Antibody Mutations at the Surface of an Acyl Carrier Protein

The surface covered by the binder is a largely acidic, polar patch of helix and loop on an acyl carrier protein from Nocardiopsaceae. The binder is an antibody Fv, with a heavy and a light variable domain. All structures and outcomes here come from computation, and none has been measured in an experiment.

Target sequence: MSEAYDLLVDRLTNQLGLDRDEIGPDMTFEELRLDSFAMVELGLMLHEELGVFLFEEFDPQTTLAQAAERMSHTTNESAQEQQ

Starting antibody: VH: EVQLQQSGPELVKPGASVKMSCKASGYTFTAYNMHWVKQKPGQGLEWIGYINPYNGRTKYNEKFKGKATLTSDKSSSTAYMELSSLTSEDSAVYYCARDPKLQYWGQGTLVTVSA VL: DIVMTQSPATLSVTPGDRVSLSCRASQSVGLMVHWYRQKSHESPRLLIKYASFRASGIPSRFSGSGSGSDFTLSINSVEPEDVGVYYCQNHKKLPYTFGSGTKLEIK

The two are predicted to dock like this:
């Protein structure tokens, strides 16, 4: 799994209190049973860390693996305005 | 730039099946669910379902279970929809659209079912 | 299934008019409503996401409001290019149903 996935799991467990043994990459946010407050709090933590607007990229049907890929892709696009 | 390029129009006989494609570019294909939407001529939009290209999970509108089958191919960044046991009620334009707020739509695939 | 009921079915207007399009959900969808416009022979285009936020590139004359079950799309000063069919969509619960649409016409 990616660095983005590891960061996401770290925040879910250490900041939002989820059990690491109950988290997997194919779980949706709906299946994690996070309420809307927790989702906003997660989005703010990730925005502060990555400098991107992620709250529009997560919905109840988004899996953790997809969220991690979006975090990685968005970061790369910001850095790459590039070329 | 995000682009969804759909396969060309299909003229098919009742009882047959058709498989159409939606090729994605400009973003990480597996990171987003792909939705499919039906529009009969002169009518509104009907949500068919989505596929998660990362793990292959699908969710269907109950109305389309047994009619539509959603698949994807990570290596070609292409989503597919197959419609089975075609009748004239299946004649429509079919769109693919990327979630979560369906900002990006394909150009549509026209399916015409004619005896 | 959540039924999204749009009214009016057709709205005939003069350029410059202020118009409001209604969308009502059969049960609460919170803010999980999106609005699309479809011009003749084109794919739908996202206008408003999450009830009130304009999508990228959408003119400021478009606005959305509402929460729960009752939603409104407003066009402050209608322009000829706004002709088309407007759809709301439930995005709270599967299936992600669309409304029946409001056709906007120029007199």
């Amino acid at each position: 799994m990616s660095e983005a996935y590891d960061l996401l799991v770290d925040r879910l467990t250490n900041q939002l209190g989820l059990d690491r043994d109950e988290i997997g990459p194919d779980m949706t946010f709906e299946e994690l049973r996070l309420d809307s407050f927790a989702m906003v709090e997660l989005g703010l933590m990730l925005h502060e860390e990555l400098g991107v607007f992620l709250f529009e990229e997560f919905d109840p049907q988004t899996t953790l693996a997809q969220a991690a890929e979006r975090m990685s892709h968005t970061t790369n696009e910001s850095a790459q305005e590039q070329q | 730039e995000v682009q969804l390029q759909q396969s060309g129009p299909e003229l098919v006989k009742p009882g047959a099946s058709v498989k159409m494609s939606c090729k994605a570019s400009g973003y990480t294909f597996t990171a987003y669910n792909m939705h499919w939407v039906k529009q009969k001529p002169g009518q509104g939009l009907e949500w068919i379902g989505y596929i998660n290209p990362y793990n292959g999970r699908t969710k269907y509108n109950e109305k389309f279970k047994g009619k539509a089958t959603l698949t994807s191919d990570k290596s070609s960044s292409t989503a597919y929809m197959e419609l089975s046991s075609l009748t004239s009620e299946d004649s429509a334009v079919y769109y693919c659209a990327r979630d979560p707020k369906l900002q990006y739509w394909g150009q549509g695939t026209l399916v015409t079912v004619s005896a | 299934d959540i039924v999204m009921t749009q009214s009016p079915a057709t709205l005939s207007v003069t350029p410059g008019d202020r118009v409001s399009l209604s969308c009502r959900a059969s049960q609460s969808v919170g803010l999980m409503v999106h609005w699309y416009r479809q011009k003749s022979h084109e794919s739908p285009r996202l206008l408003i996401k999450y009830a009130s936020f304009r999508a990228s590139g959408i003119p400021s004359r478009f606005s959305g409001s509402g929460s729960g079950s009752d939603f409104t799309l407003s066009i402050n000063s209608v322009e000829p290019e706004d002709v088309g069919v407007y759809y709301c969509q439930n995005h709270k619960k599967l299936p992600y149903t669309f409304g029946s649409g409001t056709k906007l016409e120029i007199k």

Numbering runs sequentially along each chain and follows no antibody convention. Antibody residues are marked heavy or light, and the others belong to the target. Each mutant is built on and compared with the incumbent, the best design so far, and its mutations are kept only if it takes that place.

1. Light Y96D replaces a CDR-L3 tyrosine that only grazes target Gln61. The mutation is predicted to be deleterious, and no reliable pose emerges. So faint a contact explains little, but an added carboxylate may be unwelcome facing an acidic surface.

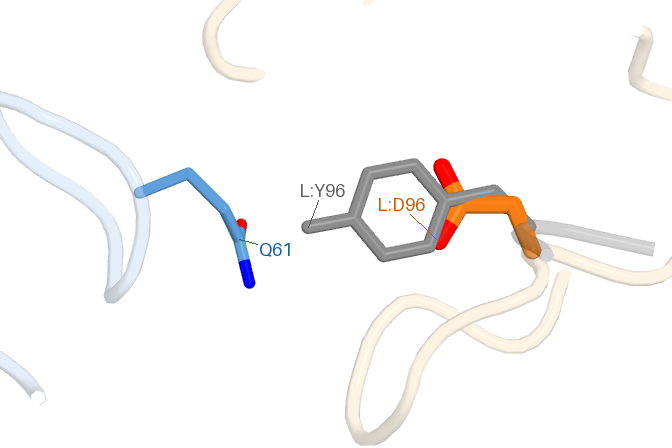
Light Y96D near target Gln61, with the old side chain in gray, the new one in orange and target residues in blue. Each close-up shows one of several predicted models, with close polar atoms joined by dashes; the description keeps to bonds found in a majority of the models.

2. Heavy Y32F removes the hydroxyl from a CDR-H1 tyrosine that hydrogen-bonds to target Glu57 and lies against Arg70. The modelled interface deteriorates, leaving the antibody's placement uncertain. Since the ring is retained, the hydroxyl and its bond to the glutamate are probably what is missed.

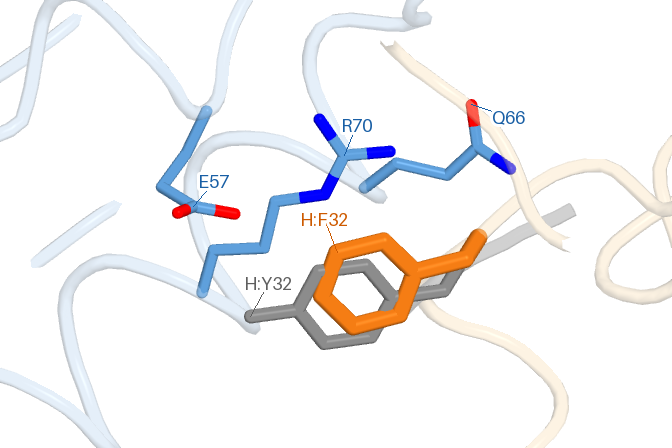
Heavy Y32F with target Glu57, Gln66 and Arg70.

3. In heavy N33L + light L94Y, the original CDR-H1 asparagine hydrogen-bonds to target Gln66, while the CDR-L3 leucine just brushes Gln61. The pair is predicted to be deleterious and yields no trustworthy pose. Leucine cannot reproduce the amide's hydrogen bond, although the bulkier light Tyr94 could also be responsible.

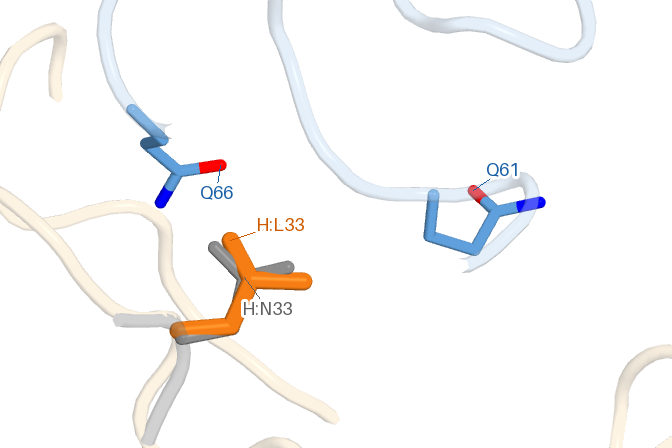
Heavy N33L, laid onto the incumbent's pose, with target Gln61 and Gln66.

4. Heavy T28K + A31F alters two CDR-H1 residues. Heavy Thr28 lightly touches target Glu69 and His73; heavy Ala31 rests on Glu69 and hydrogen-bonds through its backbone to Glu69 and Arg70. The modelled interface deteriorates, with no dependable pose. A backbone this close to the target helix may leave no room for a phenyl ring, but the two effects cannot be separated.

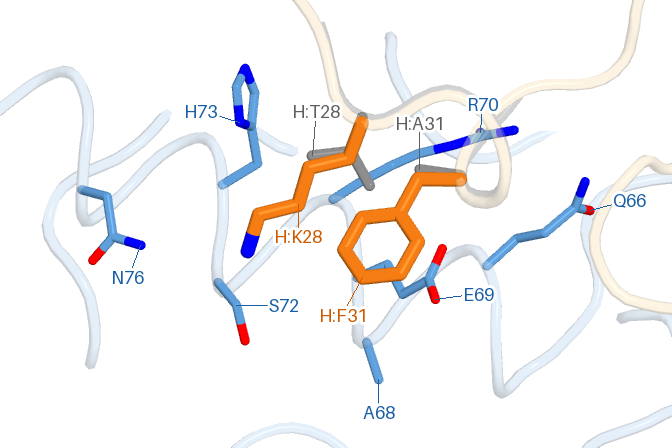
Heavy T28K + A31F, laid onto the incumbent's pose, near target Gln66, Glu69, Arg70 and His73.

5. Heavy A31T + Y54E changes the same alanine and a CDR-H2 tyrosine that covers target Ala65 and Glu69. This combination is predicted to be deleterious, and its docking is unresolved. Threonine may crowd the helix, or glutamate may fail by trading aromatic packing for a negative charge near Glu69.

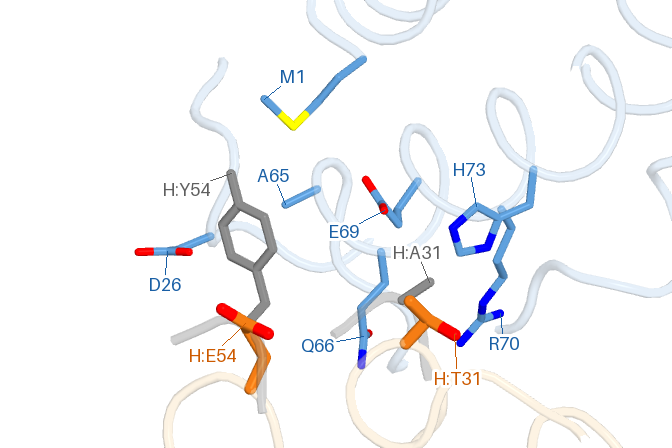
Heavy A31T + Y54E with target residues including Ala65, Glu69 and Arg70.

6. Heavy A31V + light Y96F branches the side chain beside target Glu69 and Arg70 and takes the hydroxyl off the tyrosine at the edge of Gln61. The modelled interface deteriorates, and no convincing pose is found. Crowding at heavy position 31 is plausible, though the light-chain hydroxyl may matter more than its faint contact suggests.

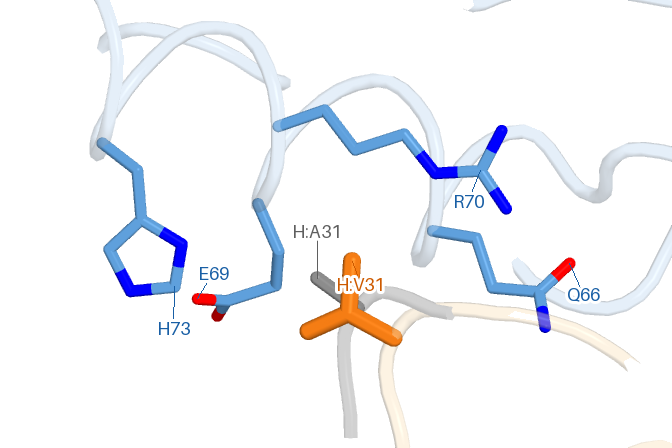
Heavy A31V with target Gln66, Glu69, Arg70 and His73.

7. Heavy T28S + P100D trims the threonine that skims target Glu69 and His73 and replaces a CDR-H3 proline resting on Asp59. The pair is predicted to be beneficial and becomes the incumbent. Heavy Ser28 now hydrogen-bonds to Glu69 and sits against it, perhaps because its hydroxyl turns more freely without the methyl group. Heavy Asp100, however, puts a like charge near Asp59, and heavy Lys101 loses its salt bridge to Glu56. The contacts point to the serine as the helpful change, but this mutant does not isolate it.

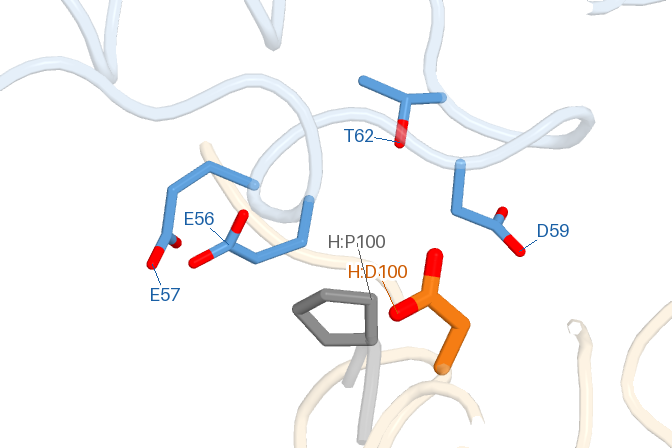
Heavy P100D with target Glu56, Glu57, Asp59 and Thr62.

8. Light M32N replaces a CDR-L1 methionine that leans on target Pro60 in the incumbent. The mutation is predicted to be strongly deleterious, and the pose becomes unreliable. A short, polar amide is probably a poor substitute for a flexible hydrophobic chain beside a proline ring.

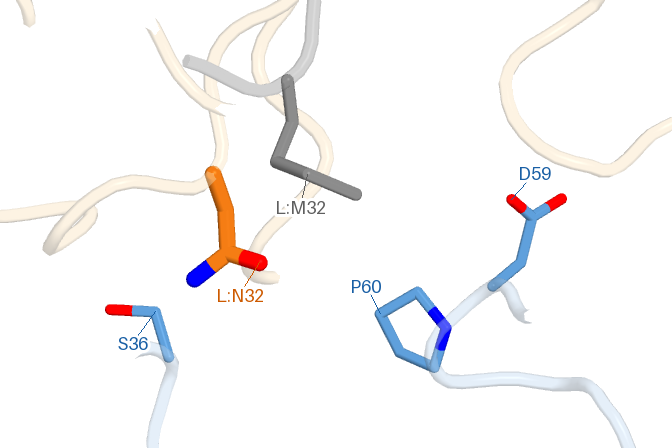
Light M32N with target Ser36, Asp59 and Pro60.

9. Heavy N33V + Y54W changes the asparagine that now hydrogen-bonds to both target Gln66 and the Gln61 backbone, along with the tyrosine over Ala65. The modelled interface deteriorates sharply, without a credible pose. Valine, like leucine earlier, has no polar group to offer, but the larger tryptophan ring may also fit badly.

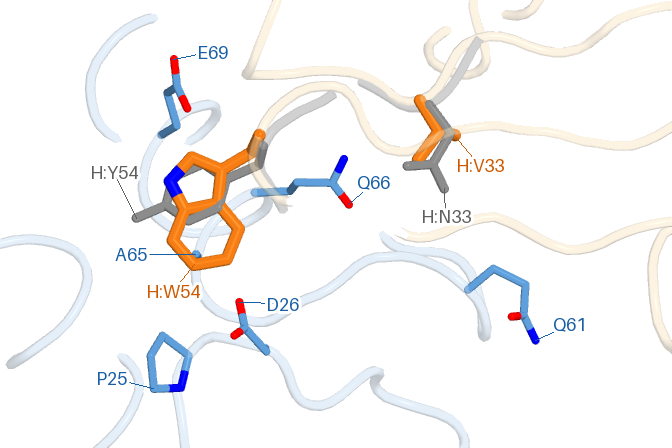
Heavy N33V + Y54W, laid onto the incumbent's pose, near target Gln61, Ala65 and Gln66.

10. Heavy T30A removes a CDR-H1 hydroxyl that hydrogen-bonds to target Glu69. This single change is predicted to be strongly deleterious, and the antibody cannot be placed with confidence. The bond appears important even with heavy Ser28 engaging the same glutamate.

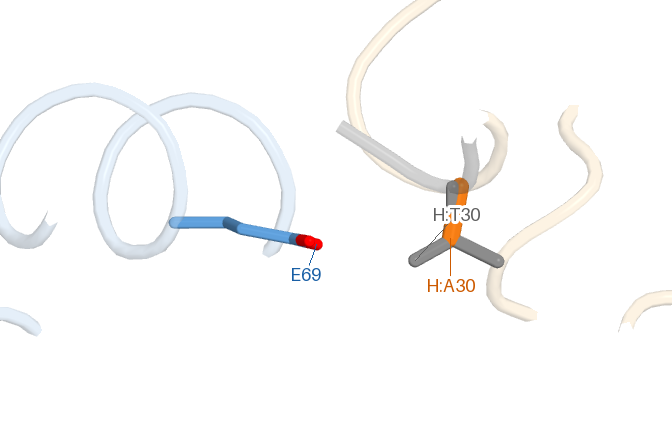
Heavy T30A with target Glu69.

11. Heavy K101Q takes the charge off a CDR-H3 lysine that currently hydrogen-bonds to the backbone of target Glu56. The mutation is predicted to be neutral, so the incumbent stays. Glutamine makes the same bond, suggesting that the charge is dispensable here. The close approach of heavy Asp100 to Asp59 also disappears, with no net gain.

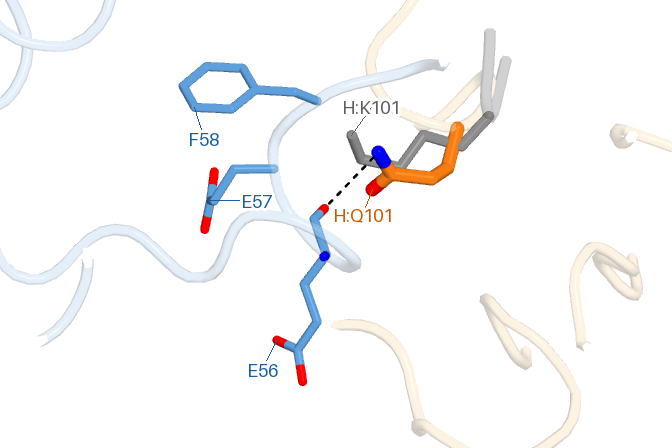
Heavy K101Q with target Glu56, Glu57 and Phe58.

12. Heavy A31D puts an acid in place of the alanine that rests on target Glu69 and bonds through its backbone to Arg70. The predicted effect is neutral, and the mutation is not kept. Yet the antibody adopts a different pose, with heavy Asp31 against Asn14 and its backbone bonded to Arg20. Size or repulsion from Glu69 may disfavor the original arrangement, so this tie does not show that the site accepts aspartate.

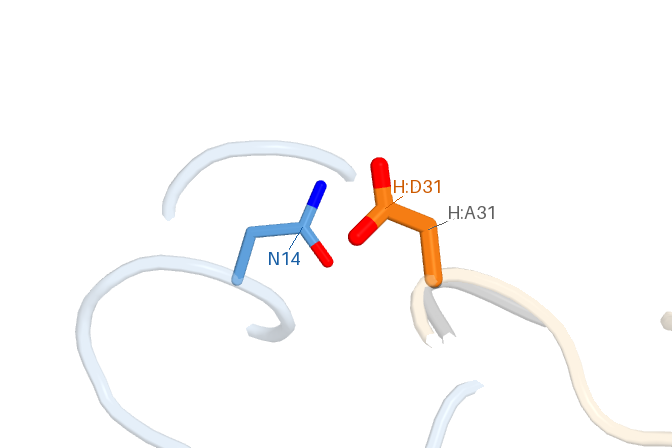
Heavy A31D near target Asn14, with the old binder laid onto the new pose.

13. Heavy K101N puts a shorter amide in place of the lysine bonded to the target's Glu56 backbone. The modelled interface holds level, and lysine is retained. Asparagine only grazes Glu56 and Glu57. Around target Asp59, heavy Asp99 gains packing and light Tyr96 a hydrogen bond, while light His91 loses its packing and heavy Asp100 its like-charge contact. These shifts may offset one another.

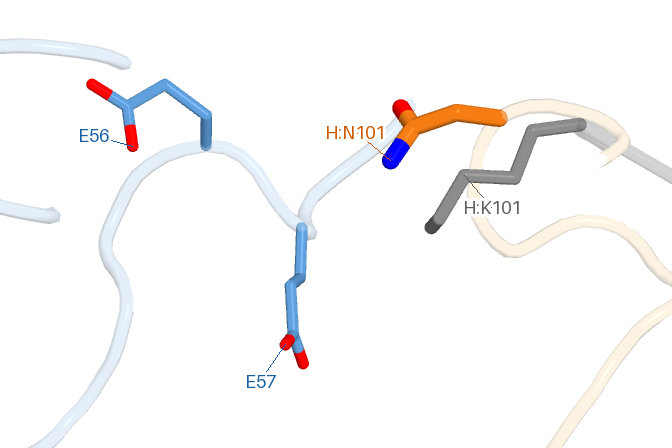
Heavy K101N with target Glu56 and Glu57.

14. Heavy A31V + Y54F enlarges the alanine against target Glu69 and removes the hydroxyl from the tyrosine on Ala65. The modelled interface deteriorates severely, with no settled pose. Because phenylalanine keeps the ring, crowding by valine is the simpler explanation, though a role for the hydroxyl cannot be excluded.

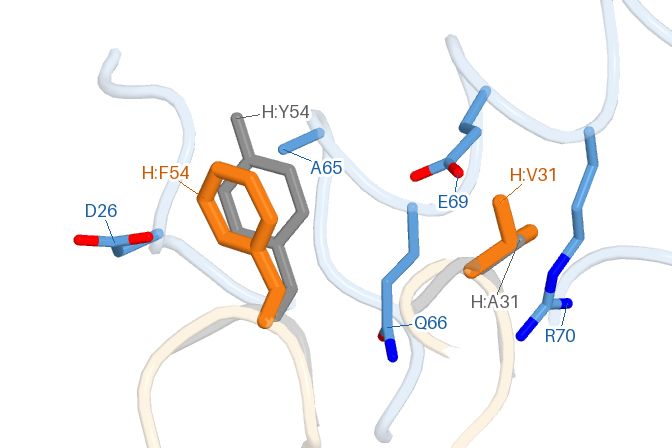
Heavy A31V + Y54F, laid onto the incumbent's pose, near target Ala65, Glu69 and Arg70.

15. Light K93G removes a CDR-L3 side chain that has no persistent contact with the target. The mutation is predicted to be beneficial and joins the incumbent. Glycine makes no steady contact either, so the contacts do not explain the gain; altered loop flexibility is one possibility.

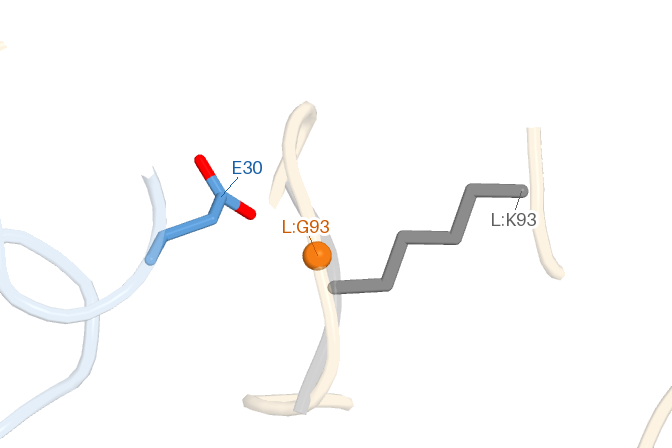
Light K93G with target Glu30.

16. Heavy D100P restores the starting proline where aspartate now only skirts target Glu57 and Asp59. The modelled interface improves, and this mutant takes over as incumbent. Proline nestles against both residues, heavy Tyr32 regains its hydrogen bond to Glu57, and light Tyr50 settles on Glu56. Heavy Lys101 loses its bond to the Glu56 backbone, and light Met32 leaves Pro60, so that packing is not needed in every design. A rigid, uncharged ring probably suits this acidic loop better than a carboxylate, which also supports the serine as the source of the gain in mutant 7.

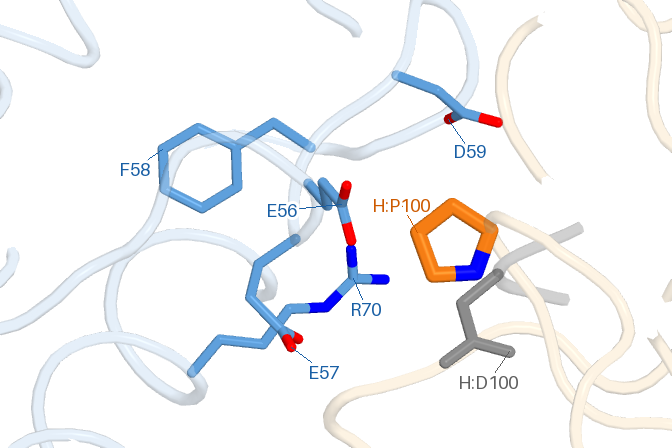
Heavy D100P with target Glu56, Glu57, Phe58, Asp59 and Arg70.

17. Heavy N55V + light Y96F changes a CDR-H2 asparagine that lies against target Asp26 and hydrogen-bonds to it, plus the tyrosine on the fringe of Asp59 and Gln61. The pair is predicted to be strongly deleterious, and no firm pose results. Valine cannot donate the bond to Asp26, but light Y96F also appears in mutant 6 and may share the blame.

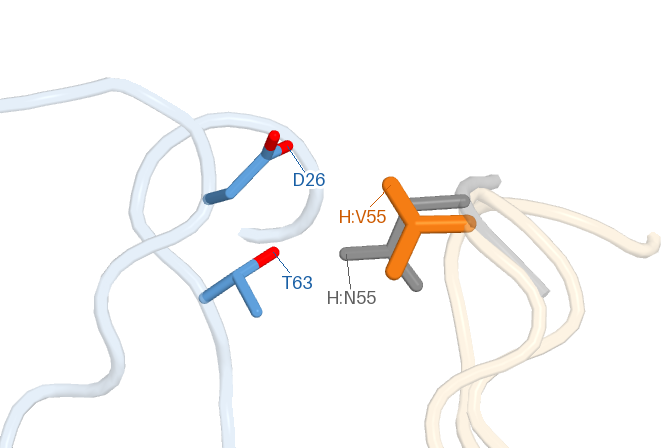
Heavy N55V with target Asp26 and Thr63.

18. Heavy M34I + light K92H alters a CDR-H1 and a CDR-L3 residue, neither in steady contact with the target. The combination is predicted to be neutral and is not carried forward. The new residues also lack lasting contacts. Heavy Thr30 gains a backbone hydrogen bond to Gln66 while heavy Asn33 loses its bond to the Gln61 backbone, possibly an even exchange.

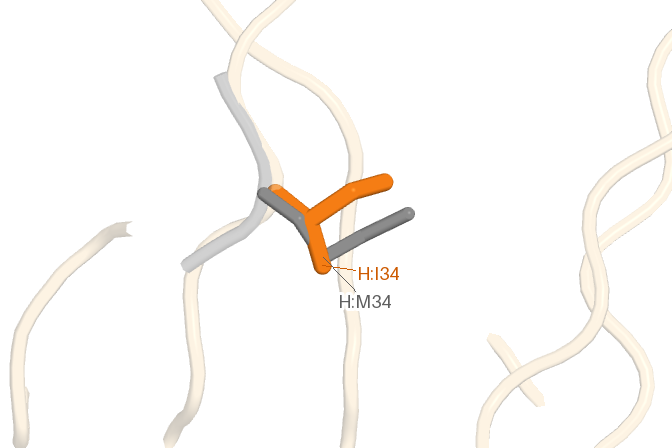
Heavy M34I, with no target residue close enough to be drawn.

The best design overall is mutant 16, which differs from the start only by heavy T28S + light K93G. Its modelled interface is far better than the starting one, though predicted with only moderate confidence.

Final antibody: VH: EVQLQQSGPELVKPGASVKMSCKASGYSFTAYNMHWVKQKPGQGLEWIGYINPYNGRTKYNEKFKGKATLTSDKSSSTAYMELSSLTSEDSAVYYCARDPKLQYWGQGTLVTVSA VL: DIVMTQSPATLSVTPGDRVSLSCRASQSVGLMVHWYRQKSHESPRLLIKYASFRASGIPSRFSGSGSGSDFTLSINSVEPEDVGVYYCQNHKGLPYTFGSGTKLEIK

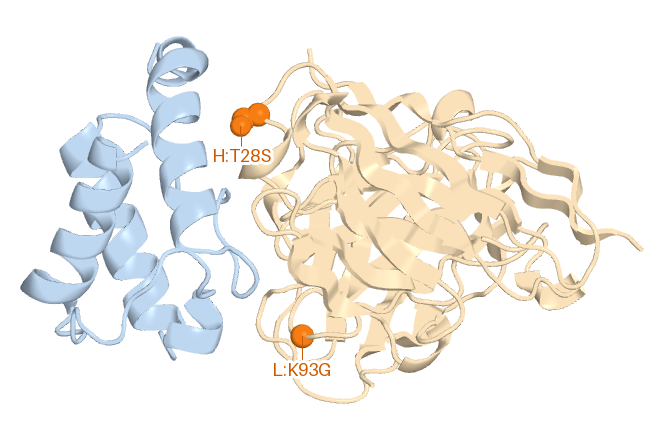
The final complex, with the target in pale blue, the binder in pale orange and side chains that differ from the start as orange spheres.

On the target helix, the predictions favor small hydroxyl side chains facing Glu69, namely heavy Ser28 and Thr30, with a compact alanine at heavy 31. Heavy Tyr32 lies on Arg70 and bonds to Glu57, and both it and heavy Thr30 appear to need their hydroxyls. The modelled interface also rests on amides at heavy 33 and 52 for Gln66 and at heavy 55 for Asp26, and on heavy Tyr50 and Tyr54 over Gln61 and Ala65, though none of these is tested alone. Salt bridges, also untested, join heavy Arg57 to Glu31, heavy Asp99 to Arg70 and light Lys49 to Glu56.

Toward the acidic target loop, the predictions favor proline at heavy 100, glycine at light 93 and methionine over asparagine at light 32, while heavy 101 tolerates an amide. They argue against acids at light 96 or heavy 100 and, less firmly, against enlarging heavy Ala31 or exchanging hydrogen-bonding amides for hydrophobic side chains.